The target is a DUF2508 family protein, with this sequence: MKELKETIADMTSTDYRRRMAAEYNQLKIRVEKLENMLDDLDAGTLPFTPRCPRSLLYCQYRAMLKYLNALELRAAVEGIML

The starting antibody Fv, numbered sequentially along each chain, is: VH: EVQLQESGTELVKPGASVKISCKASGYNFTFYFNHWVKQRPEQGLEWIGYIATEIDIIKYNEKFKVKATLTADQSSSTAYMQLNSLTSEDSAVYFCKRSRSPFSPIQYWGQGTTLTVSS VL: DIELTQSPSSLSASLGGKVTITCKASQDISDYLGWYQHKPGKGPRLLIHYADKLVPGIPSRFRGSGSGRDYSFSISNLEGGDIATYYCLQFYKGFTFGGGTKLEIK

Modelled complex:
Amino acid sequence: MKELKETIADMTSTDYRRRMAAEYNQLKIRVEKLENMLDDLDAGTLPFTPRCPRSLLYCQYRAMLKYLNALELRAAVEGIML
Amino acid sequence: EVQLQESGTELVKPGASVKISCKASGYNFTFYFNHWVKQRPEQGLEWIGYIATEIDIIKYNEKFKVKATLTADQSSSTAYMQLNSLTSEDSAVYFCKRSRSPFSPIQYWGQGTTLTVSS
Amino acid sequence: DIELTQSPSSLSASLGGKVTITCKASQDISDYLGWYQHKPGKGPRLLIHYADKLVPGIPSRFRGSGSGRDYSFSISNLEGGDIATYYCLQFYKGFTFGGGTKLEIK
């Protein structure tokens, strides 16, 4: 699995295709981390109690999924490999 | 405790359409991606697409974009797949299944619906 | 689209033996690969997720490994109940199954 630090170099590339791919990969990693946290919360295995309500965290998760899908659609239209 | 119940086996004529249903119980349908998979003995498994109605996402395998139409009814926790212009190549077992996200491995499966297209 | 090349297409092995199945992706899929067991009359069962993570309840004689484009799956101490077709699945971008490997035990 990719780590957030691996996306840093391309985030500041002069090539916008690299920047979009970096944006996509960063978002994907963040979605997966939030998903894992929500799964642990639901299973009762999370080692801490979030201060945000579950409903708010899930709202963020759904928004991030929609954003990720939009990046995939844009990449397909522009011929960018993600 | 999670269960996916598909509609029964279908025998149909070439050129017709069929709508296969998949009812979920034991979880909130709107929180999951509902997938469809085609199985033929010599061709193995093929992913058709998924629908996630809560976030207005439908995604198709390009091979099935014209053949299949995915819909869902949140009130009944039921996902549907319509297959159009049926030919013998559409004869297969069709599985519905769910995943937590587009990145999760697919874990829960329905029993499968056998579709036979013949005159 | 991401292609998966699964090898071999069939295997024959003895009880108590070990088999290895490989899956090669057309691009780096960053461990977004699962391994499924499929028996006739049943839906596929997930054995391994994220390349090497054993699903709870699955015996440890099932193992996955690999990274990047190259992945392997093995079954040790083969039992009669392991007769099935095995598939890799990539879920990095869309979903693609490998061609499958039929396992027979003699």
């Amino acid at each position: 699995m990719k780590e957030l630090k691996e996306t840093i170099a391309d985030m500041t590339s002069t090539d916008y295709r690299r920047r979009m791919a970096a944006e996509y990969n960063q978002l994907k990693i963040r979605v997966e981390k939030l998903e894992n946290m929500l799964d642990d919360l639901d299973a009762g295995t999370l080692p801490f109690t979030p201060r945000c309500p579950r409903s708010l965290l899930y709202c963020q998760y759904r928004a991030m999924l929609k954003y990720l899908n939009a990046l995939e659609l844009r990449a397909a239209v522009e011929g960018i490999m993600l | 405790e999670v269960q996916l119940q598909e509609s029964g086996t279908e025998l149909v004529k070439p050129g017709a359409s069929v709508k296969i249903s998949c009812k979920a119980s034991g979880y909130n349908f709107t929180f999951y991606f509902n997938h469809w998979v085609k199985q033929r003995p010599e061709q193995g498994l093929e992913w058709i697409g998924y629908i996630a109605t809560e976030i207005d996402i439908i995604k198709y395998n390009e091979k099935f974009k014209v053949k299949a139409t995915l819909t869902a009814d949140q009130s009944s926790s039921t996902a549907y797949m319509q297959l159009n212009s049926l030919t013998s190549e559409d004869s297969a077992v069709y599985f519905c299944k769910r995943s937590r996200s587009p990145f999760s491995p697919i874990q829960y499966w329905g029993q499968g619906t056998t579709l036979t297209v013949s005159s | 689209d991401i292609e998966l090349t699964q090898s071999p297409s069939s295997l024959s092995a003895s009880l108590g033996g070990k088999v290895t199945i490989t899956c090669k992706a057309s691009q780096d899929i960053s461990d977004y690969l699962g391994w499924y067991q499929h028996k006739p009359g049943k839906g596929p069962r997930l054995l391994i997720h994220y390349a090497d993570k054993l699903v709870p309840g699955i015996p440890s004689r099932f193992r996955g490994s690999g990274s990047g484009r190259d992945y392997s799956f093995s079954i040790s101490n083969l039992e009669g109940g392991d007769i099935a077709t095995y598939y890799c699945l990539q879920f990095y971008k869309g979903f693609t199954f490998g061609g499958g490997t039929k396992l027979e035990i003699k």

All structures and changes in binding here are predictions, not measurements.

Would heavy R100M hurt the predicted grip on the target? This CDR-H3 arginine packs against the target's Glu35, forms a salt bridge with Asp39, hydrogen-bonds to Tyr58 and lies near the like-charged Arg54.

Yes, it is expected to weaken binding. The variant has no reliable pose, but methionine cannot form a salt bridge, so the missing charge is a likely cause.

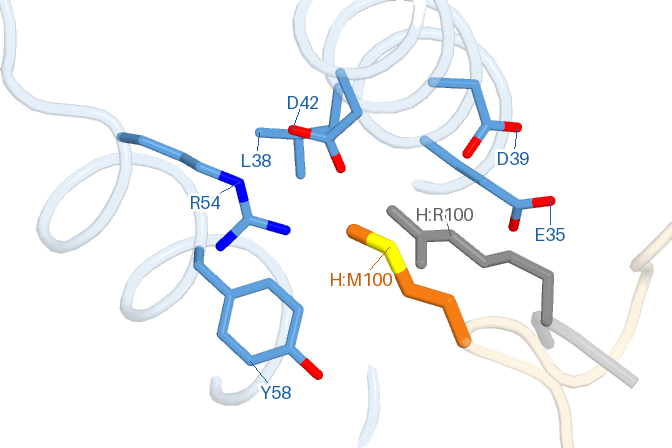
Heavy R100M near the target's Glu35, Asp39 and Tyr58, with the old side chain gray, the new one orange and target residues blue. The close-ups each come from a single predicted structure, whose polar contacts are dashed; the text counts only contacts that most of the models share.

Is heavy R100K+S101D predicted to bind more strongly or weakly than the template, the best design so far? Arg100 pairs with the target's Asp39, and Ser101 hydrogen-bonds to its Glu35.

More weakly, and the pose is uncertain. Aspartate may repel Glu35, or lysine may not reproduce arginine's hydrogen bonds; this variant cannot separate the two.

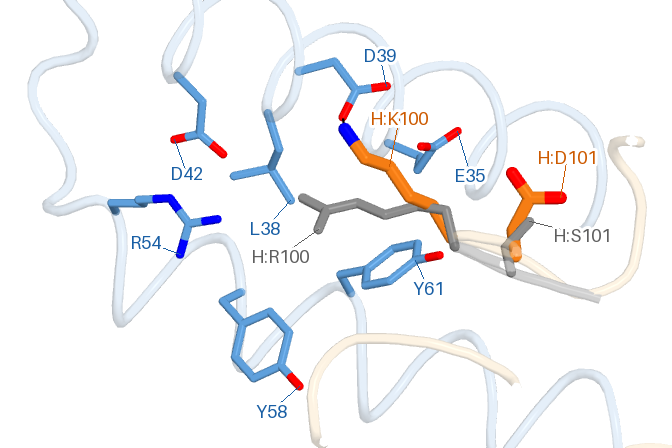
Heavy R100K+S101D with the target's Glu35, Asp39, Tyr58 and Tyr61.

Would heavy I55Q help or hurt the modelled interaction? Ile55, in CDR-H2, rests against the target's Arg62, Leu65 and Lys66.

It would hurt, leaving no dependable pose. Leucine and the carbon stems of arginine and lysine offer a greasy surface, which probably suits a polar amide poorly.

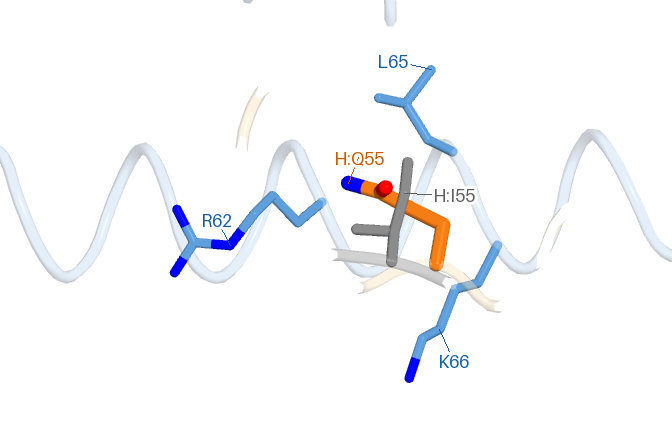
Heavy I55Q with the target's Arg62, Leu65 and Lys66.

Could heavy S101G, which removes the serine that hydrogen-bonds to the target's Glu35, boost predicted affinity?

Yes, it likely does, and this variant becomes the template. Gly101 only grazes the target's Glu35 and Tyr61. Heavy Arg100 now also packs against Asp39, while heavy Phe103 loses touch with Val31. Glycine's small size and flexibility may let the loop settle in a way that outweighs the lost hydrogen bond.

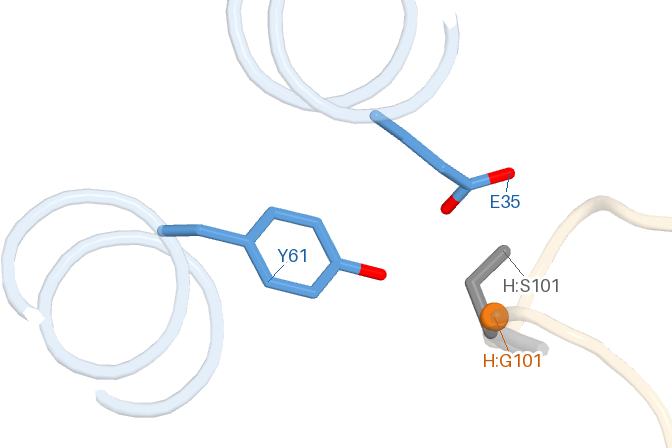
Heavy S101G with the target's Glu35 and Tyr61.

What happens to predicted binding with heavy G101R+F103Q? Gly101 lies lightly against the target's Glu35 and Tyr61, and Phe103 packs against its Lys28, Glu32 and Leu68.

Binding falls sharply, and no convincing pose emerges. Crowding at 101 and loss of the aromatic ring at 103 are both plausible causes.

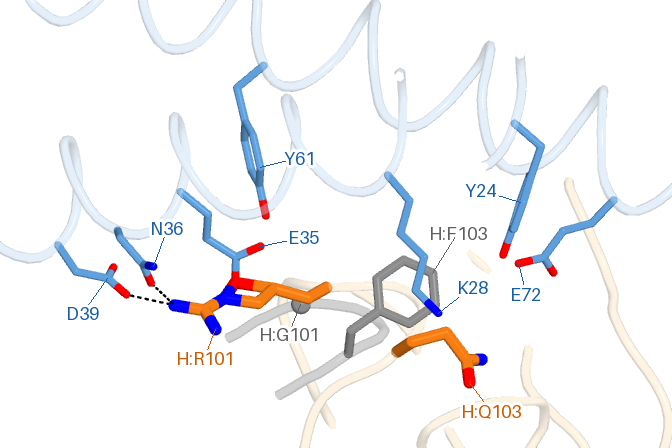
Heavy G101R+F103Q with target residues including Lys28, Glu35, Asp39 and Tyr61.

Is heavy T30M+I57N expected to keep, gain or lose binding? Thr30, in CDR-H1, just brushes the target's Tyr58, and Ile57, in CDR-H2, packs against its Asn69.

It is likely to lose binding. Met30 finds no lasting contact, while Asn57 still meets Asn69. Heavy Arg100 gains a salt bridge to the target's Asp42, but heavy Ile55 slips off Arg62 and light Tyr50 off Met1. Looser packing may explain the loss, though neither replacement can be blamed alone.

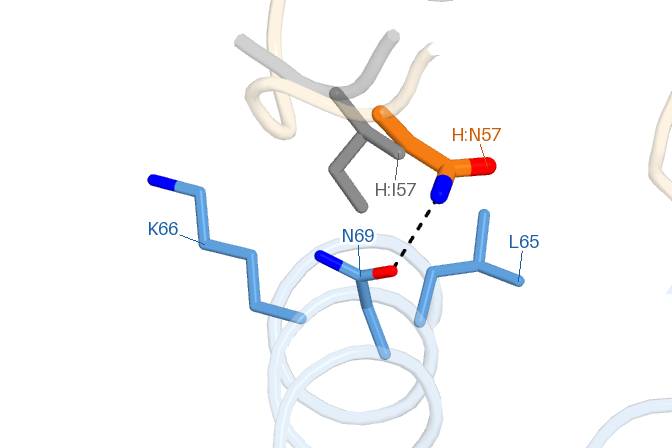
Heavy I57N with the target's Leu65, Lys66 and Asn69.

Would heavy G101I, replacing the glycine that skims the target's Glu35 and Tyr61, hurt the predicted grip?

Yes, it is expected to weaken binding greatly, and the pose becomes unreliable. A bulky, branched side chain probably lacks room here and may restrict the loop's backbone.

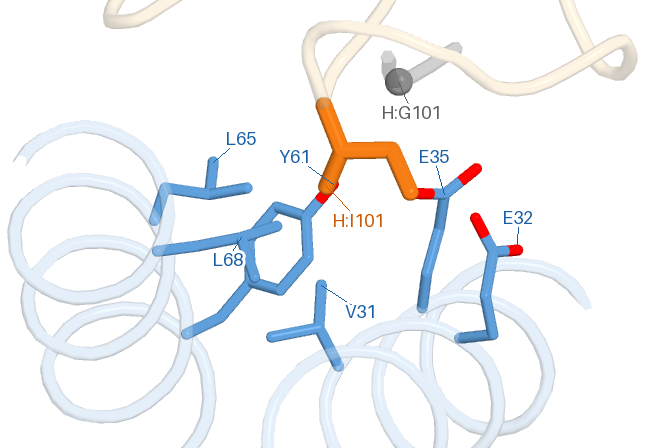
Heavy G101I with target residues including Glu35, Tyr61 and Leu65.

Is light Y92F a stronger or weaker binder than the template in the predictions? Tyr92, in CDR-L3, makes only faint contact with the target's Lys2 and Lys28.

Neither: it is about on par, and the template stays. Phe92 still brushes Lys28, which suggests that the tyrosine hydroxyl contributes little.

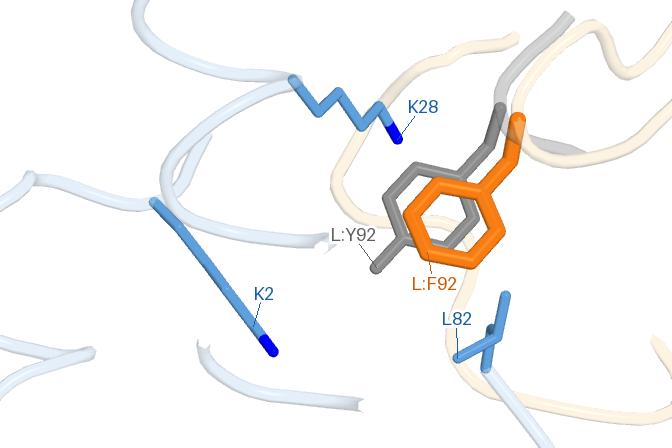
Light Y92F with the target's Lys2, Lys28 and Leu82.

Would heavy G101K help or hurt the modelled interaction? The glycine has only glancing contact with the target's Glu35 and Tyr61.

It would hurt, even though Lys101 packs against Glu35 and forms a salt bridge with Asp39. Heavy Arg100 loses its packing on both, heavy Phe31 shifts from the target's Tyr58 to Tyr61 and Leu65, and light Gln27 gains a hydrogen bond to the backbone of Leu82. The lysine seems to make its contacts at its neighbor's expense.

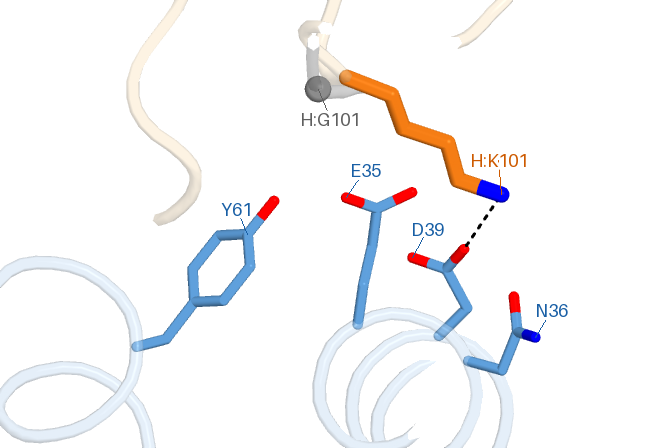
Heavy G101K with the target's Glu35, Asn36, Asp39 and Tyr61.

Could light Y50M, replacing the CDR-L2 tyrosine that rests on the target's Met1, boost predicted affinity?

No, it likely stays level, and the replacement is not kept. Met50 has no stable contact, and light Tyr32 also leaves the target's Met1. New contacts may compensate: light Ser30 hydrogen-bonds to the backbone of Met1, light Asp31 forms a salt bridge with Lys2, and heavy Ile57 packs against Leu65.

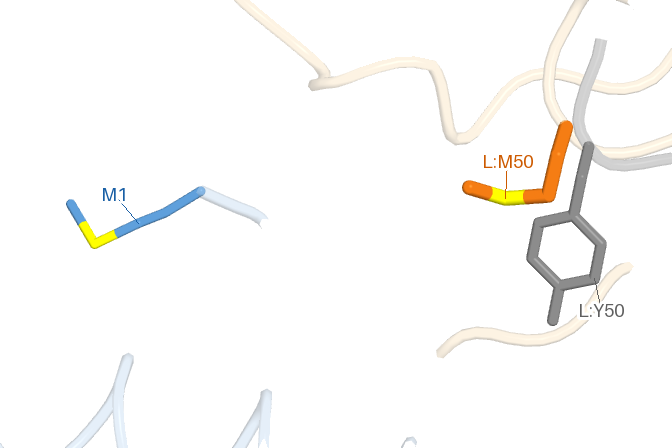
Light Y50M with the target's Met1.

What happens to predicted binding if heavy G101N puts an amide where glycine grazes the target's Glu35 and Tyr61?

Binding drops steeply, with no trustworthy pose. Polar, nonpolar and charged side chains all fare worse than glycine here, which points to limited space or a need for backbone freedom.

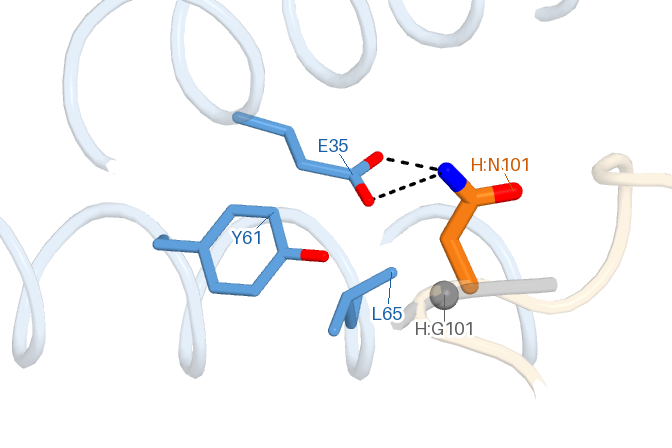
Heavy G101N with the target's Glu35, Tyr61 and Leu65.

Is heavy T30I expected to keep, gain or lose binding, given that Thr30 only just reaches the target's Tyr58?

It is likely to keep it, and the template is unchanged. Ile30, like Met30, makes no consistent contact, so this position appears peripheral.

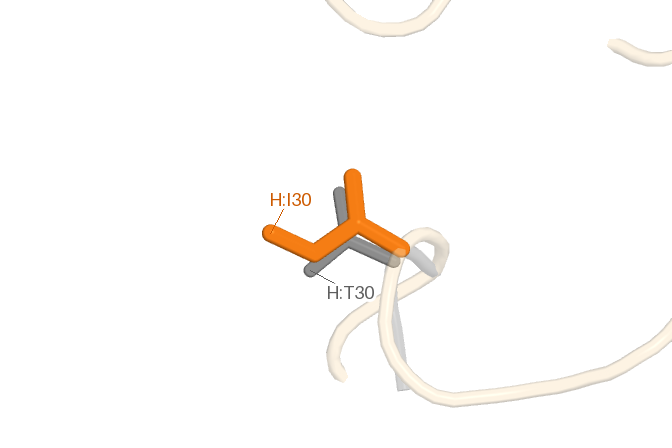
Heavy T30I, with no target residue close enough to be drawn.

Would heavy K59D + light D31K hurt the predicted grip? Heavy Lys59 forms a salt bridge with the target's Glu72, and light Asp31 is in marginal contact with its Met1.

Yes, binding is expected to be much weaker, and the pose is doubtful. Asp59 would face Glu72 with a like charge, and Lys31 might repel the target's Lys2. Either reversal could be responsible.

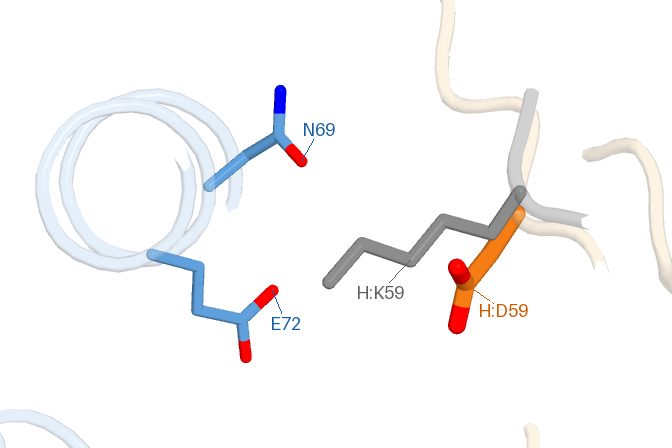
Heavy K59D, laid onto the template's pose, with the target's Asn69 and Glu72.

Is heavy I57T+K59R predicted to be a stronger or weaker binder than the template? Ile57 packs against the target's Asn69, and Lys59 pairs with its Glu72.

Weaker. Thr57 hardly reaches Asn69, and Arg59 hydrogen-bonds to that residue instead of pairing with Glu72. Light Tyr32 also loses the target's Met1. Reduced packing and the missing salt bridge may both contribute, and keeping a positive charge does not guarantee the same partner.

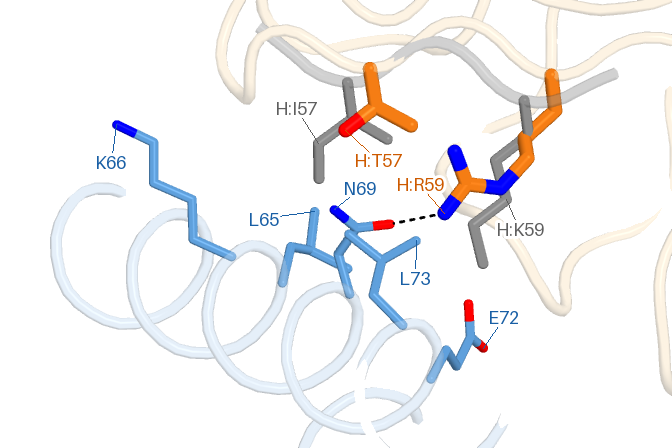
Heavy I57T+K59R with target residues including Leu65, Asn69 and Glu72.

Would heavy F103R help or hurt the modelled interaction? The phenylalanine lies against the target's Lys28, Glu32 and Leu68.

It would hurt badly, leaving no credible pose. Although Glu32 offers an opposite charge, arginine probably cannot match the ring's nonpolar packing and may be repelled by Lys28.

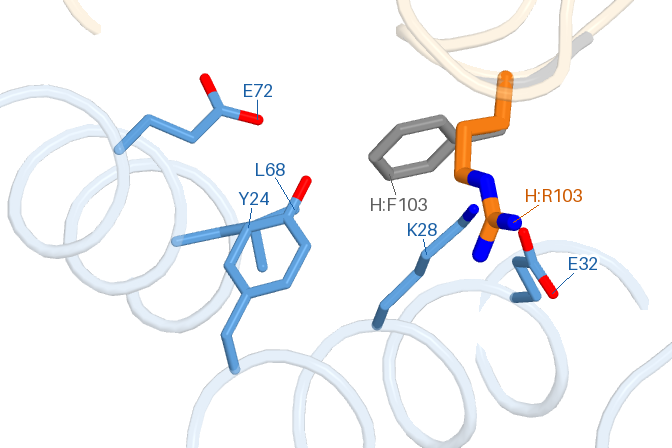
Heavy F103R, laid onto the template's pose, with target residues including Lys28, Glu32 and Leu68.

Could heavy I55M+P102L boost predicted affinity? Ile55 packs against the target's Arg62, Leu65 and Lys66, and Pro102 against its Leu65.

Yes, likely by a large margin, and this variant becomes the template. Met55 keeps the same partners, while the backbones of heavy Leu102 and Phe103 now hydrogen-bond to the target's Glu35. Heavy Arg100 gives up packing on Glu35 but adds a salt bridge to Asp42, and heavy Ile57 gains Leu65. Heavy Glu54 loses its packing and salt bridge with Arg62.

Replacing proline frees a backbone NH, which may help the loop cradle Glu35, and flexible methionine may fit the greasy patch well. Neither replacement is tested alone, so the credit belongs to the pair.

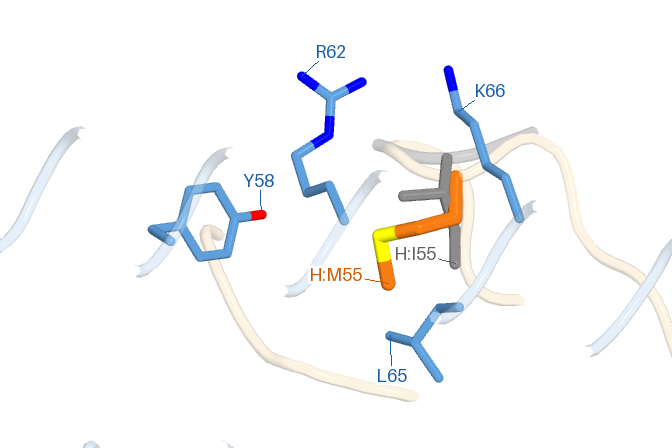
Heavy I55M with the target's Tyr58, Arg62, Leu65 and Lys66.

The best design overall carries heavy I55M+S101G+P102L. It is predicted to bind far better than the start, and its interface is modelled with confidence: VH: EVQLQESGTELVKPGASVKISCKASGYNFTFYFNHWVKQRPEQGLEWIGYIATEMDIIKYNEKFKVKATLTADQSSSTAYMQLNSLTSEDSAVYFCKRSRGLFSPIQYWGQGTTLTVSS VL: DIELTQSPSSLSASLGGKVTITCKASQDISDYLGWYQHKPGKGPRLLIHYADKLVPGIPSRFRGSGSGRDYSFSISNLEGGDIATYYCLQFYKGFTFGGGTKLEIK

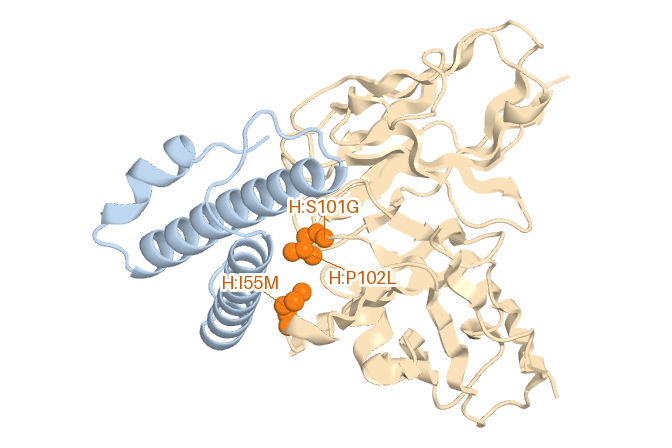
The whole final complex, with the target pale blue, the binder pale orange and side chains that differ from the start as orange spheres.

What, then, does this target want from a binder?

The predictions favor a heavy CDR-H3 fitted to the acidic helix face of Glu35, Asp39 and Asp42. That means arginine at 100 for salt bridges, glycine at 101, and a backbone at 102 to 104 that hydrogen-bonds to Glu35, as seen with Leu102. An aromatic ring at 103 packs against the target's Lys28, Glu32 and Glu35.

Around the target's Leu65 and Tyr58, they favor nonpolar side chains: heavy Phe31, Phe33, Met55 and Ile57, with Lys59 alongside to pair with the target's Glu72. Light Ser30, Tyr32, Tyr50 and Tyr92 cover the target's Met1, Lys2, Lys28 and Glu32. Light 50 and 92, like heavy 30, tolerate the single replacements tried, without predicted gain.

On the heavy chain, the predictions argue against a side chain at 101, losing the charge at 100, glutamine at 55 and arginine at 103. Polar residues at 57 and replacements of Lys59 also look unfavorable, though they appear only in combinations. A new salt bridge is no assurance of better predicted binding if it disturbs the packing around it.